Q: What is the target, and where does the binder sit?

A: It is a bacterial CopG-like ribbon-helix-helix domain-containing protein. The binder, a nanobody, is modelled against a mostly helical site that mixes hydrophobic side chains with glutamines and glutamates.

Q: Here is the target sequence: MTAKITLNLPDEVYHQAELLAQQCHRSVSEILVETLENFLLPTAKPVSALSDSELIAQTQLRLQPVQEQRLSELLDRQQSGTIISVEREELQALIHIYEARLLRQAQALNEAVRRGLLEPLKG

And here is the starting nanobody: EVQLVESGGGLVQPGGSLTLSCAASGFTFSYSNMAWYRQAPGKKRELVAFITMRGRTVYMDSVKGRFTISRDNAKNSVYLQMNSLRAEDTAVYYCAAERIGKREESWGQGTLVTVSS

A model of the two together, with the target as the first chain:
Amino acid sequence: MTAKITLNLPDEVYHQAELLAQQCHRSVSEILVETLENFLLPTAKPVSALSDSELIAQTQLRLQPVQEQRLSELLDRQQSGTIISVEREELQALIHIYEARLLRQAQALNEAVRRGLLEPLKG
Amino acid sequence: EVQLVESGGGLVQPGGSLTLSCAASGFTFSYSNMAWYRQAPGKKRELVAFITMRGRTVYMDSVKGRFTISRDNAKNSVYLQMNSLRAEDTAVYYCAAERIGKREESWGQGTLVTVSS
């Protein structure tokens, strides 16, 4: 069962999806659906089972910039002793999401290098 | 200023063991993820082992069961225990840190590990 929606994408988002689609011989729509699936269901498959386009997308898993800023702010509050209990719960949830994505990203990077799709890290 | 200083590299015979250490300063170590990378001559740098701030780990397949990454937040240090060393483990090993909420990694200068008879 699938749902159908229509989206207006910022030009920069569309361009990046188009570049990845060409790189992996996929449509822009497939890239967008896979990106959403990876964001919402990031550990549904082992990295060895991912398509090349899915794998490249998972090498780029990160929190959104506003989430990263919020995480940094909450960490500062915890270190300074000014964090309140609801913020502590928020911090732990953000850390959990951040760690899950970072671990997945590391696994994806290793697999992408093994496949010859990406260089290791530049140093 | 972030600083990462690796130590413990050297010459070792195949089948031997080494422990690499990385001392960190200039950031809150307990809110960082740490990694060891290596670069063999003529090869690209590759991730060897990764440890999150809460202690979860990822290893490259060729080192699983032989290498162990660990961290000591009280000493601001990360370690790589390397056992059953092979000639193909010869490389410069780099410590890297990702501070939570940053998009860039910080790197050490590297320590040379040579595995040869």

How are changes to it compared?

A: All structures are computed, and so is every verdict on whether binding rises, falls or holds; nothing is measured. Each step modifies the reference, the best design so far, and is compared with it. Numbering is sequential along each chain, with no antibody scheme.

Q: What does M53N do in the binder's CDR2?

A: It is predicted to be damaging. M53 rests against target I95, and asparagine may be too polar for that neighbour, though the variant has no reliable pose to confirm this.

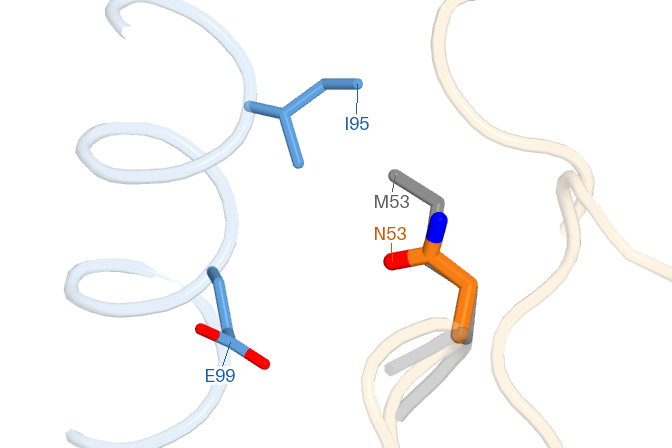
M53N near target I95 and E99, with the old side chain gray, the new one orange and target residues blue. Throughout, dashed lines are the polar contacts of just the one model drawn; the description keeps to bonds found in a majority of the models.

Q: And T52Y, next door?

A: This is a poorer predicted binder. Binder T52 hydrogen-bonds to target E99 and fits against E99 and L103. The tyrosine's placement is uncertain, but its ring plausibly needs more room than is available.

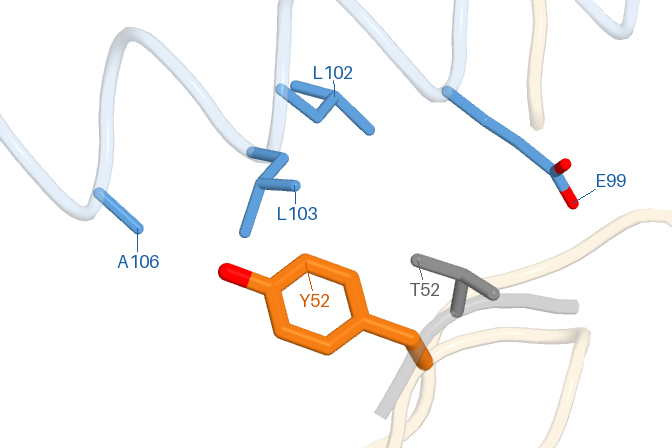
T52Y with target E99, L102, L103 and A106.

Q: What about Y31L in CDR1?

A: It is predicted to be tolerated, without displacing the reference. Binder Y31 lies against target L75 and hydrogen-bonds to Q78. Leucine could keep a hydrophobic contact but not that bond; with no dependable pose, the even result remains unexplained.

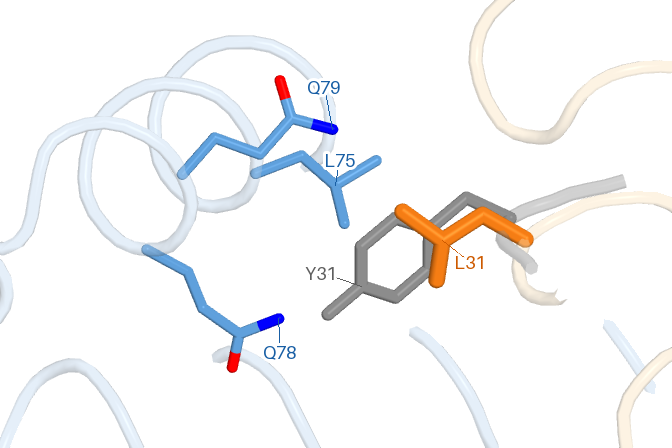
Y31L with target L75, Q78 and Q79.

Q: How does R54H fare in CDR2?

A: Predicted binding is about unchanged. Binder R54 hydrogen-bonds to target Q92, touches I95, and engages E99 through packing, a salt bridge and a backbone hydrogen bond. Histidine's contacts are unresolved, but the result suggests arginine's reach and charge are dispensable.

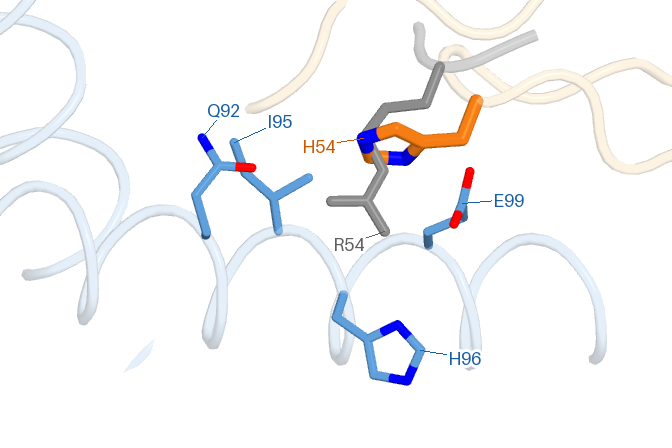
R54H with target Q92, I95, H96 and E99.

Q: What happens with T52R?

A: It is expected to reduce affinity. Arginine could in principle pair with target E99, but no trustworthy pose emerges. A long, flexible chain probably cannot reproduce threonine's close hydrogen bond and packing.

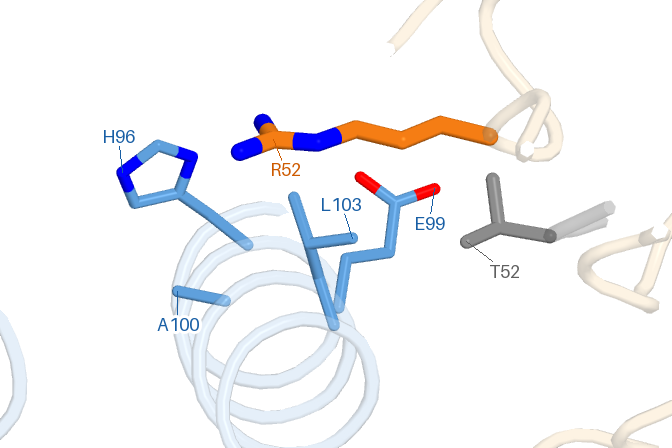
T52R with target H96, E99, A100 and L103.

Q: And R56K, further along CDR2?

A: The substitution is predicted to be neutral. Binder R56 leans on target L103. Lysine keeps the positive charge and a long aliphatic stem, so it might do likewise, although its position is uncertain.

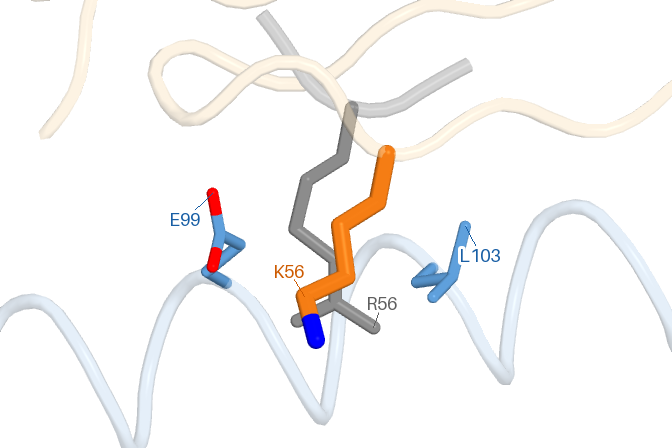
R56K with target E99 and L103.

Q: What about R56P?

A: That is also predicted to be tolerated. Proline removes the charge and the long chain that meets target L103, and it constrains the backbone. Without a reliable pose, the contacts cannot say why this costs so little.

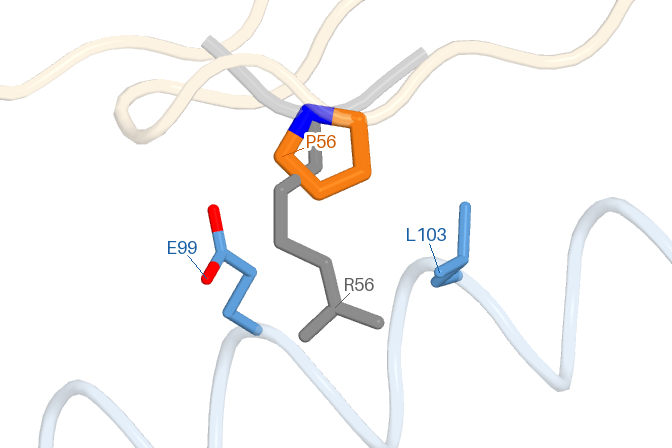
R56P with target E99 and L103.

Q: What does M53I do?

A: Expected affinity stays about level, so the starting design remains the reference. Isoleucine only grazes target I95 and E99. Binder Y59 gains a backbone hydrogen bond to target N110, while binder E98 and I100 lose contact with target L102 and L71, respectively. These shifts may offset each other.

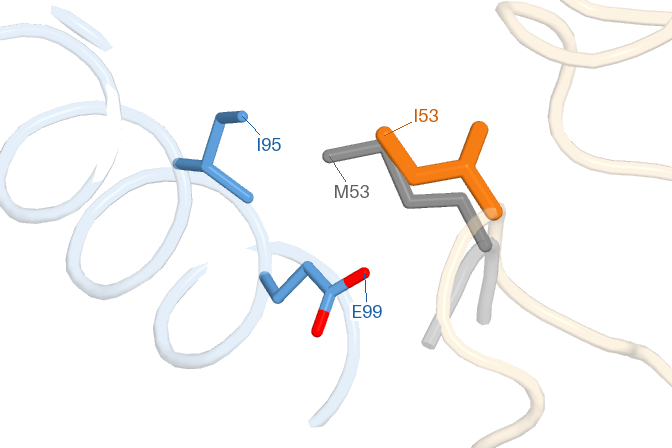
M53I with target I95 and E99.

Q: And R54T?

A: The modelled interface improves greatly, and this becomes the reference. Threonine gives up the salt bridge to target E99 and the contacts with Q92 and I95, but keeps the packing and backbone hydrogen bond with E99 and adds a side-chain hydrogen bond to it. Binder E98 loses its contact with target L102. A compact hydroxyl side chain may hold the glutamate with less loss of flexibility than arginine incurs.

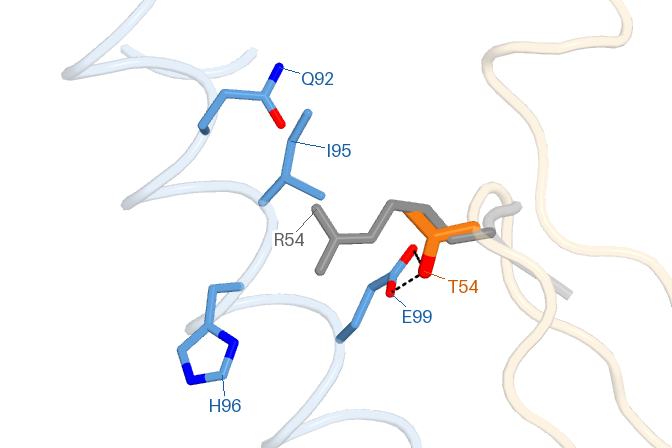
R54T with target Q92, I95, H96 and E99.

Q: What comes of T54R/R56L/I100L?

A: Together they are expected to hurt badly, and no clear pose results. They remove threonine's hydrogen bond to target E99, alter the residue on L103, and reshape CDR3's I100, which sits against target L71, L75 and Y98. Reversing the preceding gain is a likely contributor, but the effects cannot be separated.

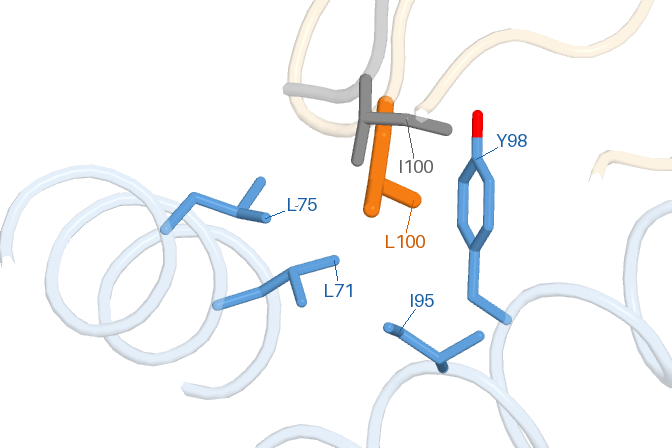
I100L with target L71, L75, I95 and Y98.

Q: And T54Y alone?

A: It is a much poorer predicted binder, with no well-defined pose. Tyrosine also has a hydroxyl, but carries it beyond a bulky ring, probably too far out to bond with target E99 as threonine does.

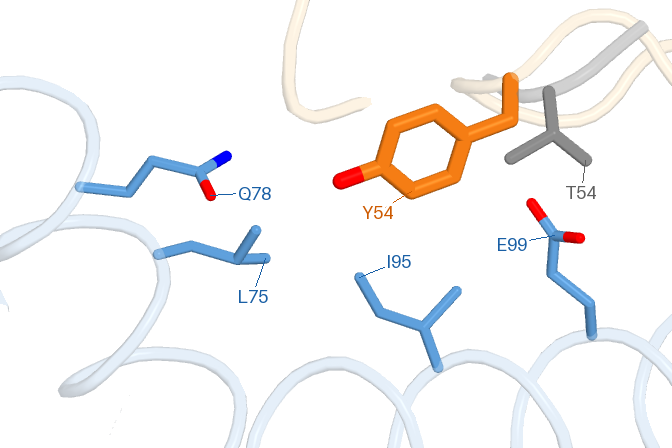
T54Y with target L75, Q78, I95 and E99.

Q: How does S32A/G101R/R103E fare?

A: It is predicted to be advantageous, and all three join R54T in the reference. In CDR3, R101 lies along target E68, Q69 and S72, where glycine has no stable contact. Replacing binder R103 sacrifices a salt bridge to target E68 but removes a positive charge near target R62. Neither E103 nor CDR1's A32 touches the target consistently, and binder M53 now meets target Y98. Added packing and reduced repulsion are both plausible causes, but neither is isolated.

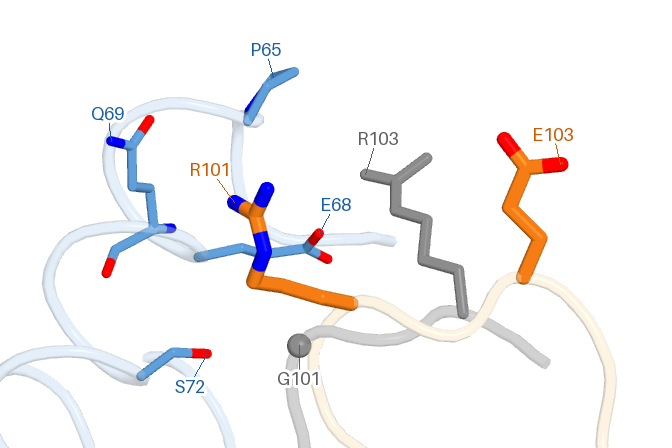
G101R/R103E with target P65, E68, Q69 and S72, the old binder superimposed on the new pose.

Q: What does R56Y do now?

A: The modelled interface deteriorates sharply. In this reference, binder R56 forms a salt bridge with target E99 besides touching L103, and tyrosine keeps only the L103 contact. Binder N33, L47 and V58 also lose packing against target L102, A106 and Q107, respectively. Since uncharged proline is tolerated in the starting design, the cost may reflect the ring's bulk, or a salt bridge that matters in this newer setting.

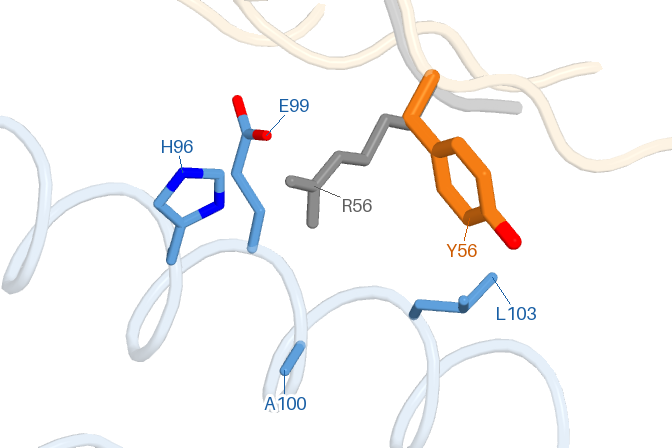
R56Y with target H96, E99, A100 and L103.

Q: And T52H?

A: It is predicted to be severely damaging. Histidine can form hydrogen bonds, but it cannot be placed reliably here. Like tyrosine and arginine, it is probably too large for threonine's spot against target E99 and L103.

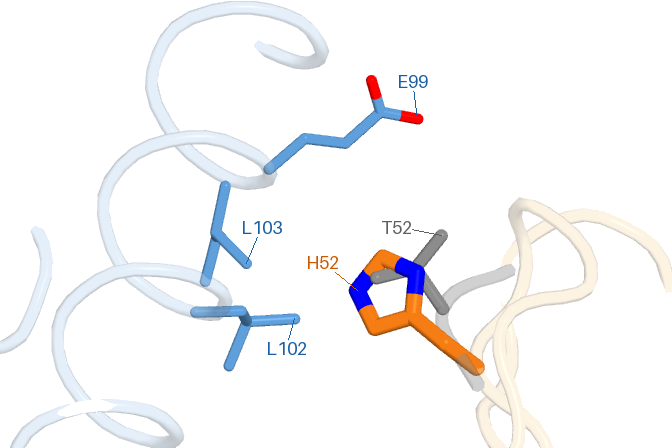
T52H with target E99, L102 and L103.

Q: What about V58N in CDR2?

A: It is expected to enhance affinity and is carried into the reference. Valine touches target L103, A106 and Q107, whereas asparagine touches only A106. A polar amide may suit a position near target Q107 and N110, but no new hydrogen bond appears, so the contacts do not explain the gain.

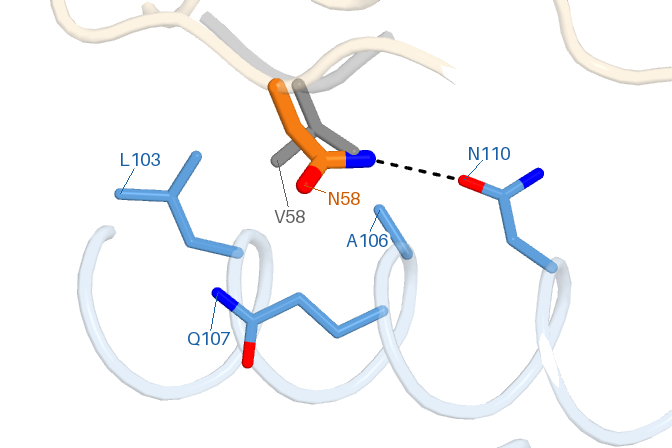
V58N with target L103, A106, Q107 and N110.

Q: What happens with Y31R/N33D/I100L?

A: The combination is expected to reduce affinity greatly. Binder R31 stays on target L75 and gains a hydrogen bond to S72 and a salt bridge to D76, but loses tyrosine's bonds to Q78 and the L75 backbone. Binder D33 keeps asparagine's hydrogen bond to target Y98 while bringing negative charge close to E99. Binder L100 retains target L71 and Y98 but loses E68. Elsewhere, binder R101 slips off target E68 and S72, and binder N58 off target A106. Repulsion and disturbed CDR3 packing may both contribute, though no single substitution can be blamed.

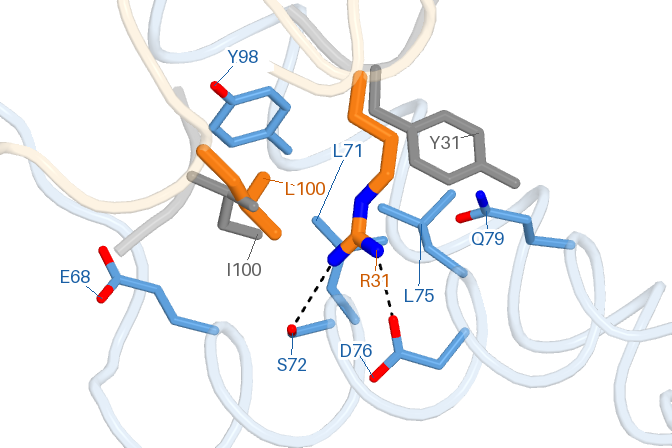
Y31R/I100L with target E68, L71, S72, L75, D76, Q79 and Y98.

Q: And F50V/T52N/E103D?

A: This is a far poorer predicted binder, and its pose is uncertain. Binder F50 covers target L102 and L103, which the smaller valine would struggle to do, and asparagine changes the shape of the group that bonds to target E99. Binder E103 has no lasting contact, so the CDR2 substitutions are the likelier causes, though that is only an inference.

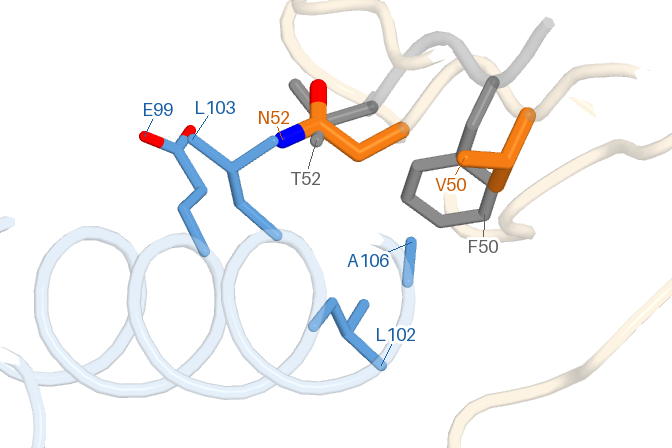
F50V/T52N with target E99, L102, L103 and A106.

Q: What does K102E do in CDR3?

A: It is predicted to be tolerated, and the reference stands. Binder K102 only brushes target R62, and glutamate makes no persistent contact, so this position is probably too peripheral for the charge reversal to matter.

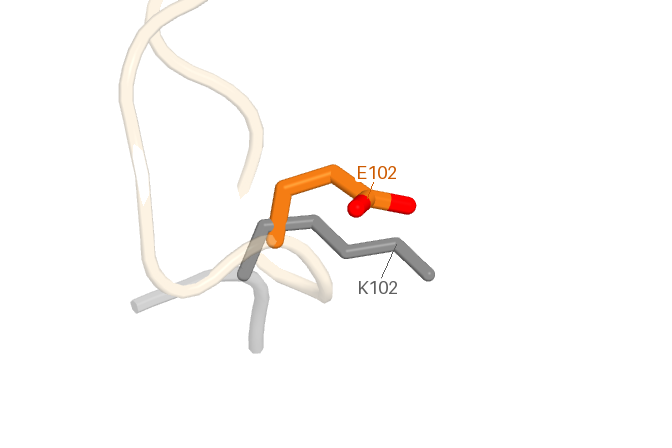
K102E, with no target residue near enough to be drawn.

Q: Which design is best overall?

A: The one carrying S32A/R54T/V58N/G101R/R103E. It is a far better predicted binder than the start, with a confidently modelled interface.

Its sequence is: EVQLVESGGGLVQPGGSLTLSCAASGFTFSYANMAWYRQAPGKKRELVAFITMTGRTNYMDSVKGRFTISRDNAKNSVYLQMNSLRAEDTAVYYCAAERIRKEEESWGQGTLVTVSS

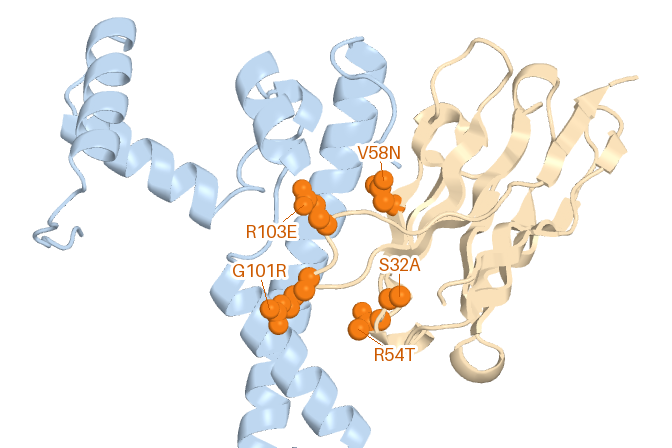
The whole final complex, with the target pale blue, the binder pale orange and side chains that differ from the start as orange spheres.

Q: What does this target want from a binder?

A: The predictions favor compact hydrogen-bond donors around target E99, namely threonines at binder positions 52 and 54, with R56 adding a salt bridge. They favor hydrophobic cover nearby: binder F50 on target L102 and L103, M53 on Y98, I100 on L71 and Y98, and framework L47 on A106 and L109.

Around that core, binder Y31 and N33 hydrogen-bond to target Q78 and Y98, and binder K44 pairs with target E119. Asparagine is preferred to valine at binder position 58, while A32, R101 and E103 are favored as a set.

The predictions disfavor large side chains at binder position 52, asparagine at 53, and tyrosine at 54 or 56. Shrinking binder F50, swapping I100 for leucine or placing an acid near target E99 also looks risky, though each appears only in combination with other substitutions.